Interviewer: How does a helical minibinder grip a site that mixes exposed strand backbone, alanine-rich helix and scattered charges? The target comes from Neisseria shayeganii acetate-CoA ligase.

Target sequence: MIKVHKDGQYLIVHESTEQGHAKLGWNVVERDLPDEAEAMPLDPHKLGTAALKAELAARQIEVPEGAKKADLVALLEAALAAEGGGHD

The 91-residue starting binder: SLRDRIMEIFIRGFGNAQGPSPELFRAYTFFFNAFQKAEGDEKAFRKVAREFLDAAEDLLKLIRPKSERERRLIERARRARERIKELLRSQ

This is the structural model for those sequences.
Amino acid sequence: MIKVHKDGQYLIVHESTEQGHAKLGWNVVERDLPDEAEAMPLDPHKLGTAALKAELAARQIEVPEGAKKADLVALLEAALAAEGGGHD
Amino acid sequence: SLRDRIMEIFIRGFGNAQGPSPELFRAYTFFFNAFQKAEGDEKAFRKVAREFLDAAEDLLKLIRPKSERERRLIERARRARERIKELLRSQ
Repeated sequence: MIKVHKDGQYLIVHESTEQGHAKLGWNVVERDLPDEAEAMPLDPHKLGTAALKAELAARQIEVPEGAKKADLVALLEAALAAEGGGHD
Repeated sequence: SLRDRIMEIFIRGFGNAQGPSPELFRAYTFFFNAFQKAEGDEKAFRKVAREFLDAAEDLLKLIRPKSERERRLIERARRARERIKELLRSQ
């Protein structure tokens, strides 16, 4: 994460958005901030198509062309199982 | 410009990694990059904006605020969503 500043306001945003924020007048003031802490359960079945795509993109998972919501749910479920899967 | 006004509202309303919803912040990151890819294409930009409004509506319903601070952040995001929606209709 990076910290950016404009007109007395600070935001913490993902480093992939740095150049876009800079173009809009947000100056980087701090780098290498820890990624967001996540404690809340994620339920893929409660997410709409666009939110599912955003979650997959954050995990660098490609979405197949023509993917339906059920396909997106299955992909995210598999990714979450791999992340939280202490497979014994 | 319409783009400039929408982007200002979007960033100030949703650009918060420390907000009450990590899902909403990941949506912010995804849609921020989608808006940048739509630069110079008004139809694409408007499509991205409408998709974001739908995602934000759904995600805001999932948040259960744990404090007055979180309640105020959710209300700020809801107002930002409505302002963007109005700008898209007023063309």

Designer: Every structure and binding outcome here is predicted by a model, not measured. Each step mutates the incumbent, the best design so far.

Interviewer: First come N16G in the binder's first helix and A55M in its third. N16 grazes target I12, and A55 target A50. Is predicted binding weaker, or stronger?

Designer: Much weaker, most likely. M55 packs on target A50, but binder F30 leaves target K53 and A54. Methionine may push the helices apart, or glycine may loosen the first helix.

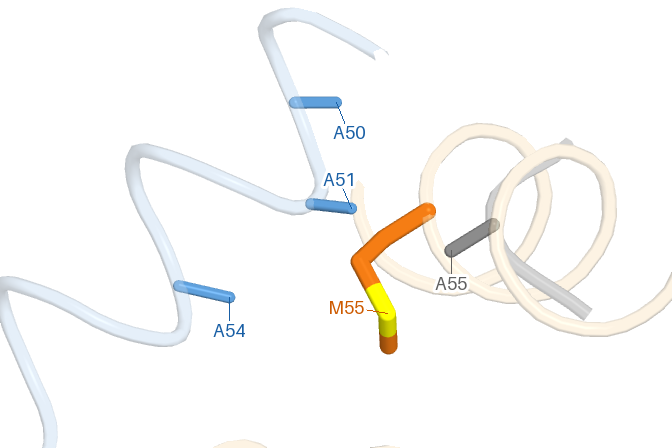
A55M beside target A50, A51 and A54, with the old side chain gray, the new orange and the target blue. The close-ups each come from a single predicted structure, whose polar contacts are dashed; the discussion ignores those that don't recur across predictions.

Interviewer: What is the impact of N16S with Q36R? The second helix's Q36 rests on target G20.

Designer: Predicted binding is about unchanged, so the incumbent stays. S16 only brushes the strand. R36 keeps the packing but nears target K23, a like charge.

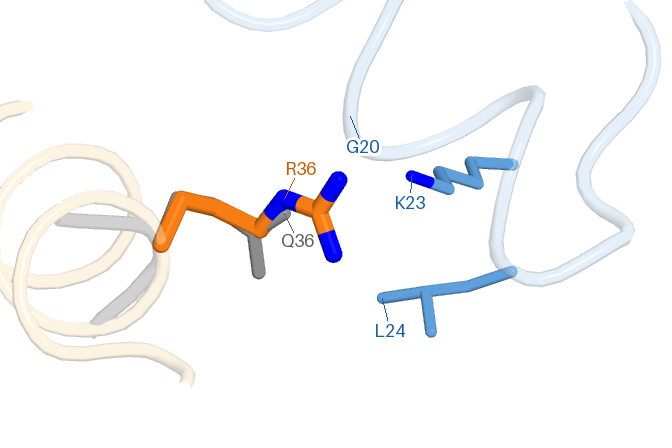
Q36R with target G20, K23 and L24.

Interviewer: Do N33H and A55L weaken or strengthen the modelled association? N33 skims target S16 and T17.

Designer: They weaken it greatly in the prediction. H33 hydrogen-bonds to target S16, but L55 finds no steady partner and binder F30 and F31 lose packing. Both larger residues at 55 accompany losses, suggesting limited room.

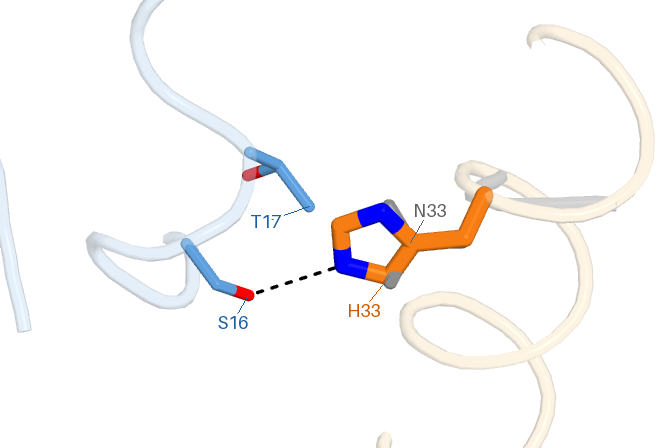
N33H near target S16 and T17, with the old binder laid onto the new pose.

Interviewer: Is P20L with V48A an upgrade? Neither residue has steady target contact.

Designer: Yes, a predicted upgrade, and the new incumbent. Neither replacement touches the target, though binder F25 gains target H14. Contacts don't explain the gain; removing proline might relax the backbone.

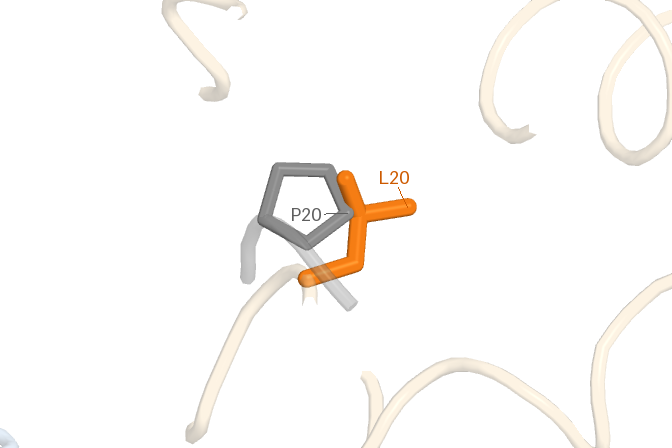
P20L, with no target residue close enough to draw.

Interviewer: Next is R26Y. R26 packs on target E55 and A58, forming a salt bridge with E55. Is the variant predicted to be weaker or stronger?

Designer: Far weaker, the model says. Y26 keeps only A58. This lone mutation suggests that pairing with the glutamate matters, despite target R59 nearby.

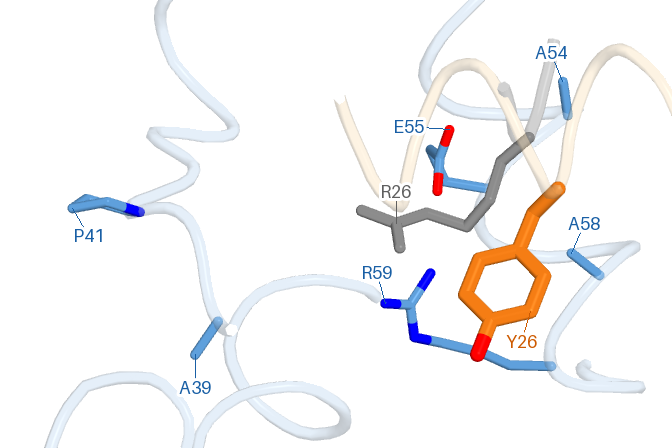
R26Y with target E55, A58 and R59.

Interviewer: What do N16Q, G19N and F31Y do? N16 brushes the target strand, G19 has no steady contact, and F31 packs on target A50.

Designer: Predicted binding strength increases, and all three carry forward. Q16, N19 and Y31 hydrogen-bond to the backbone of target Y10, I12 and A50 respectively. Satisfying exposed backbone plausibly helps, though no mutation earns individual credit.

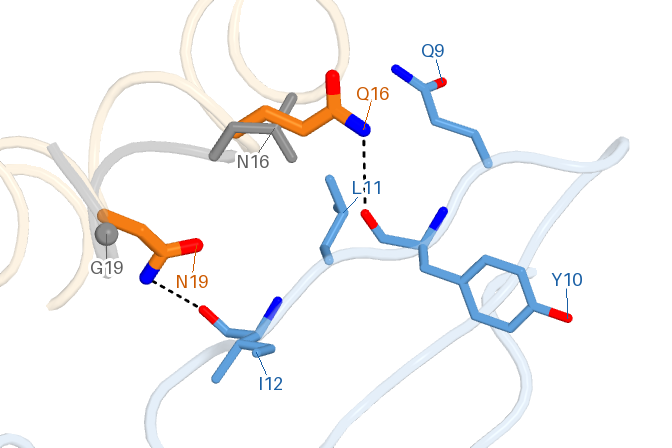
N16Q and G19N along target Q9, Y10, L11 and I12.

Interviewer: Do Q16M, E23F and L62S weaken or strengthen the predicted association? Q16 bonds to target Y10, E23 to target L42's backbone, and L62 packs on that leucine.

Designer: They weaken modelled binding sharply. F23 packs on target L42, L47 and E55, but both hydrogen bonds disappear and S62 loses contact. The new nonpolar packing apparently cannot compensate.

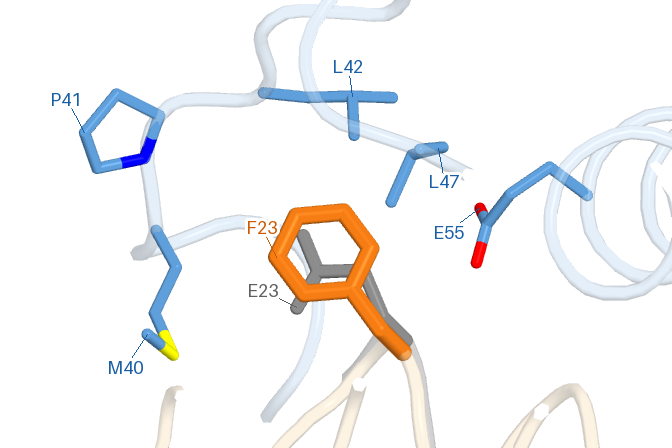
E23F among target L42, L47 and E55.

Interviewer: Is E23R with A27D an upgrade? E23 also sits near target E55, while A27 grazes target A54.

Designer: No, a large predicted downgrade. R23 packs on target L42 and E55 without the backbone bond. D27 puts a negative charge beside E55, possibly disturbing binder R26, which loses packing there.

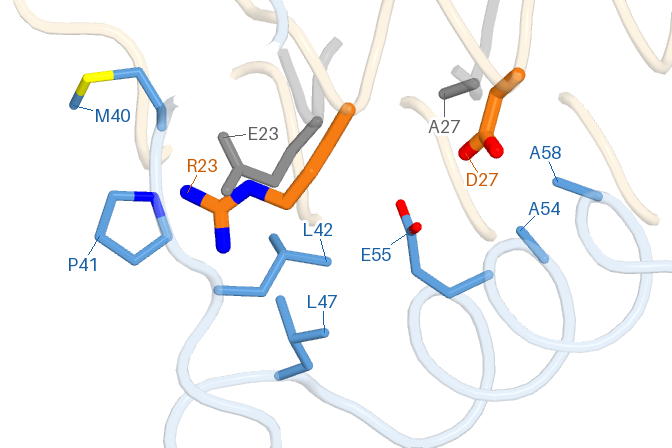
E23R and A27D near target L42, A54 and E55.

Interviewer: Take T29L and F30L. T29 touches target H14; F30 covers target K53, A54 and A57. Is binding expected to be weaker or stronger?

Designer: Probably much weaker. L29 keeps H14, while L30 shifts to target A54 and A58. Leucine may cover this shallow surface less well than a ring.

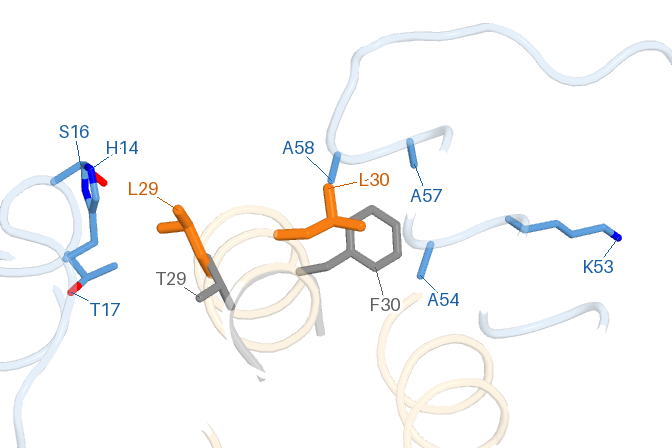
T29L and F30L with target H14, K53, A54, A57 and A58.

Interviewer: How do E8R and L59N affect predicted binding? E8 barely reaches target K6, and L59 packs on target A51.

Designer: Computed strength falls steeply. Neither replacement holds a contact. Asparagine probably suits the alanine's methyl poorly, and target K6 may repel arginine.

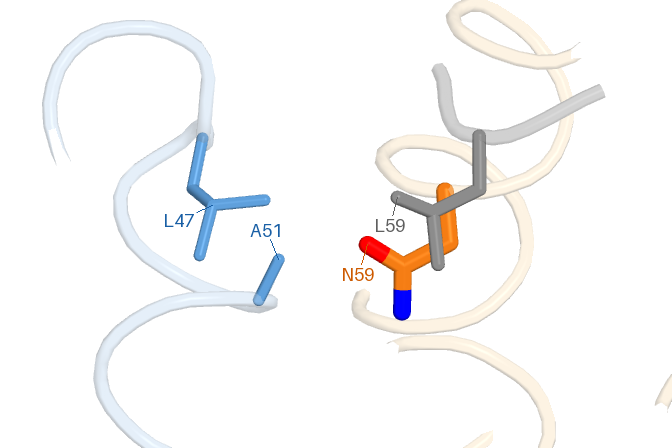
L59N near target L47 and A51.

Interviewer: Do R12D, R26D and F32A weaken or strengthen the modelled association? R12 engages target D7, Q9 and W26, R26 pairs with target E55, and F32 spans target T17, G20 and H21.

Designer: They weaken it greatly, by prediction. D12 loses contact, D26 faces a like charge, and A32 retains only T17. Any of these could be costly.

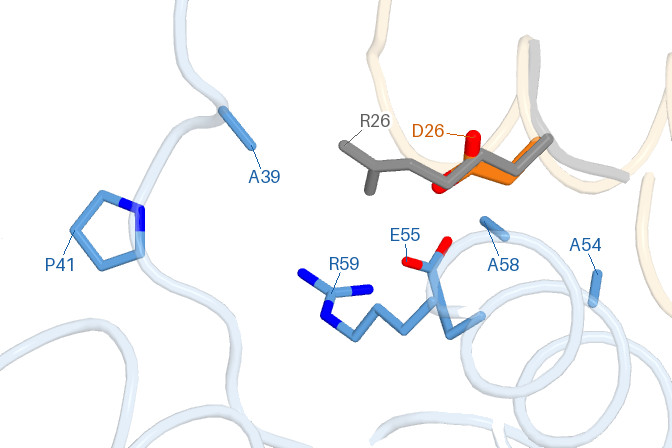
R26D with target E55, A58 and R59.

Interviewer: Is P22I with N33R an upgrade? P22 rests on target A39, and N33 now hydrogen-bonds to target S16.

Designer: No, a major predicted downgrade. I22 packs on target A37 and M40, and R33 touches S16 without bonding. Binder R26 and F30 lose packing, so added bulk may shift their helix.

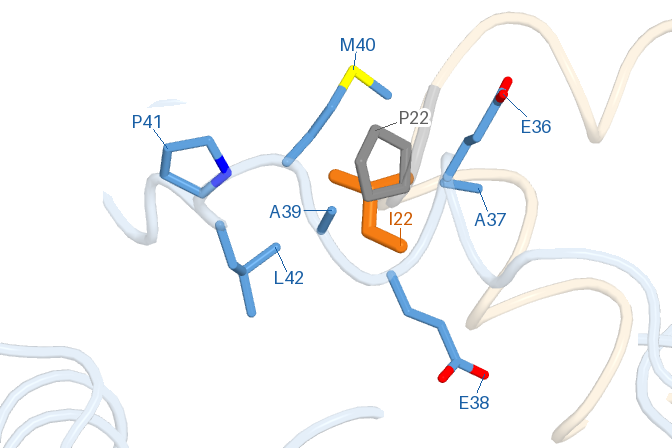
P22I beside target A37, A39 and M40.

Interviewer: And P22G alone, replacing that proline against target A39? Is the prediction weaker or stronger?

Designer: Stronger, most likely, and it becomes the incumbent. G22 scarcely touches the target, but binder E23 no longer sits near target E55. Glycine may let the helix's start settle, easing that repulsion.

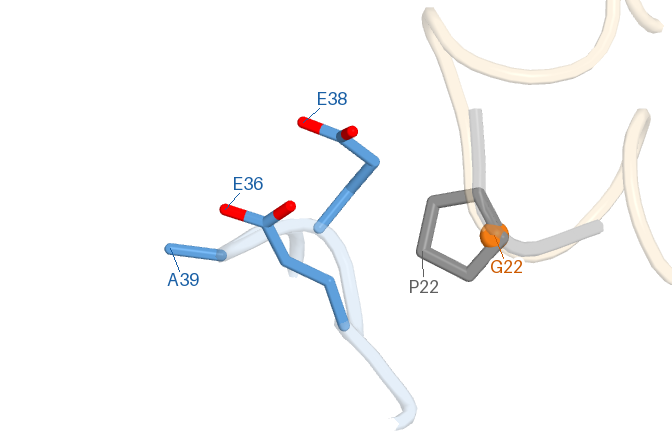
P22G near target E36, E38 and A39.

Interviewer: What is the impact of L20N and E51Y? L20 has no steady contact; E51 forms a salt bridge with target K53.

Designer: Predicted binding decreases greatly. N20 grazes target E38, and Y51 only brushes target A50 and K53. Losing the charge pair is a plausible cause, though position 20 may matter indirectly.

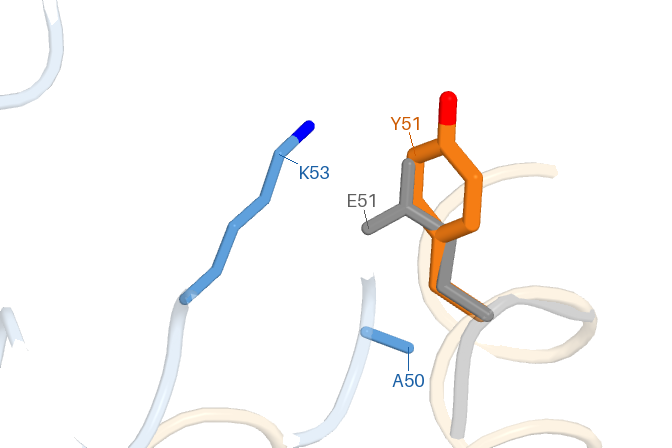
E51Y beside target A50 and K53.

Interviewer: Do G15M and S21K weaken or strengthen the computed association? G15 skims target L11, and the loop's S21 has no steady partner.

Designer: They weaken it considerably in the model. Yet M15 packs on target Q9 and L11, and K21 pairs with target E38. The contacts leave this loss unexplained.

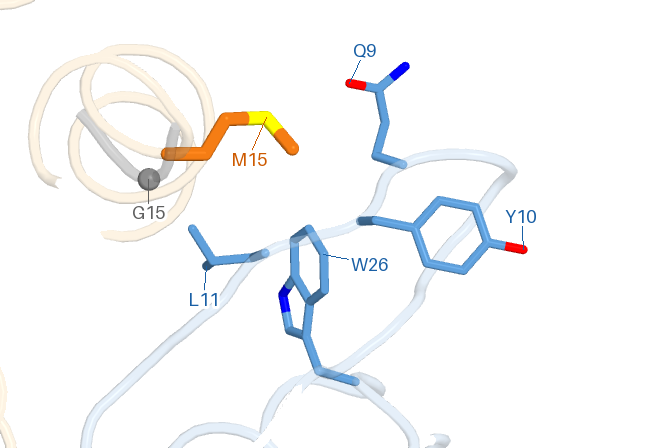
G15M with target Q9, Y10, L11 and W26.

Interviewer: Are N19L, G22I and Y31Q an upgrade? N19 and Y31 bond to the backbone of target I12 and A50, while G22 grazes target E55.

Designer: No, a steep predicted downgrade. L19 and I22 make only glancing contact, Q31 loses its partner, and binder R26's salt bridge breaks. The lost polar anchors probably contribute.

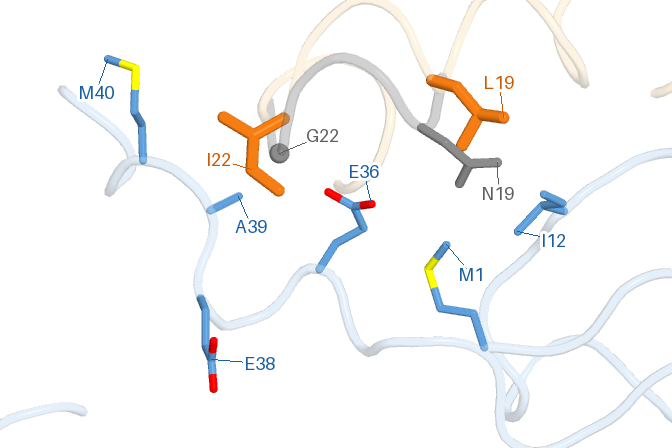
N19L and G22I near target M1, I12 and M40.

Interviewer: Consider F25L with F30M. F25 covers target M1, V13 and H14; F30 covers target K53, A54 and A57. Is modelled binding weaker or stronger?

Designer: Weaker, most likely. M30 preserves its position's contacts, but L25 keeps only M1, and binder Q18 and Y31 lose backbone bonds. The rings may steady the surrounding interface.

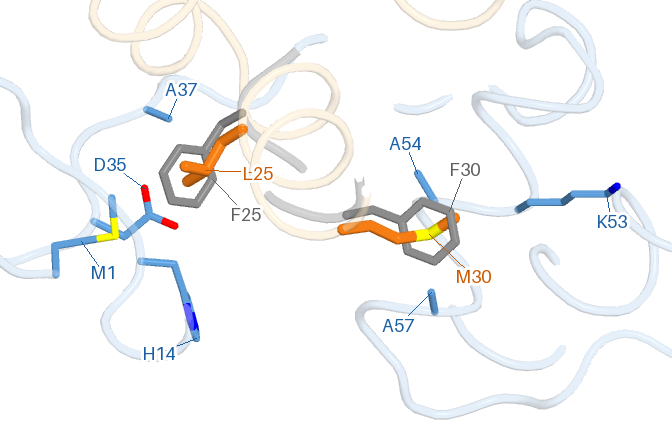
F25L and F30M with target M1, H14, K53, A54 and A57.

Interviewer: What do A27Y, F32Y and L59Q do? A27 grazes target A54, F32 lies across target T17, G20, H21 and L24, and L59 touches target A51.

Designer: Predicted binding drops greatly. The model finds no reliable arrangement, so new contacts are unknown. Crowding at 27 or added polarity at 32 and 59 are only guesses.

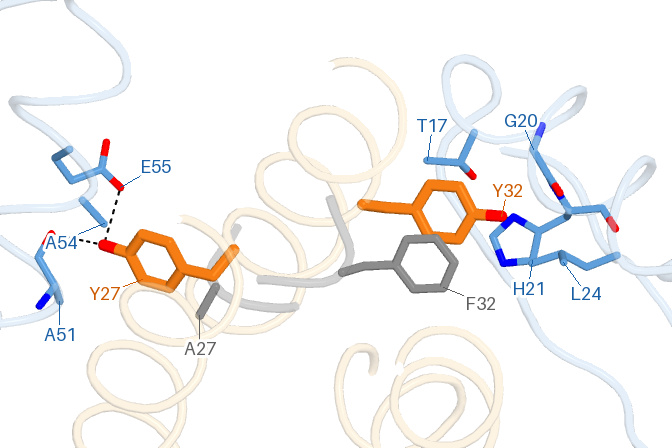
A27Y and F32Y with target T17, G20, H21, L24 and A54.

Interviewer: Which design comes out best?

Designer: The one carrying N16Q, G19N, P20L, P22G, F31Y and V48A. It has a confidently modelled interface and far better predicted binding than the start.

Final sequence: SLRDRIMEIFIRGFGQAQNLSGELFRAYTFYFNAFQKAEGDEKAFRKAAREFLDAAEDLLKLIRPKSERERRLIERARRARERIKELLRSQ

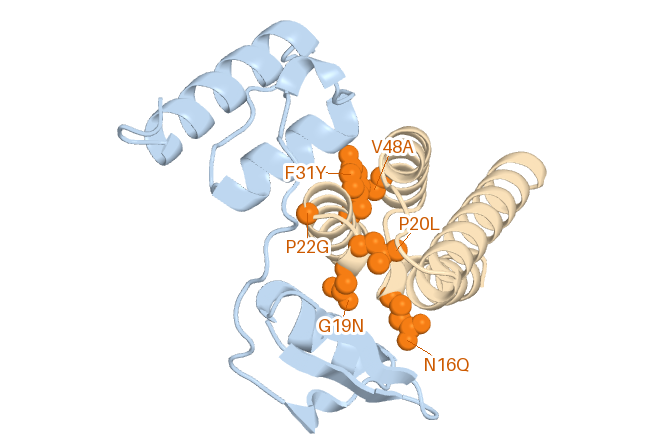
The final complex, with the target pale blue, the binder pale orange and changed side chains as orange spheres.

Interviewer: So what does this target want?

Designer: The predictions favor aromatic residues at binder positions 25, 30 and 32, covering target V13 and H14, the A54 face and the G20 patch, with nonpolar L59 against target A51. They favor Q16, N19 and Y31 bonding to target backbone, and R26 and E51 pairing with target E55 and K53. Arginine at 26 and glycine at 22 have the clearest support, since the other lessons come from combined mutations. The predictions argue against bulk at binder positions 22, 27 and 55, acids beside target E55, and trading hydrogen bonds for extra nonpolar contact.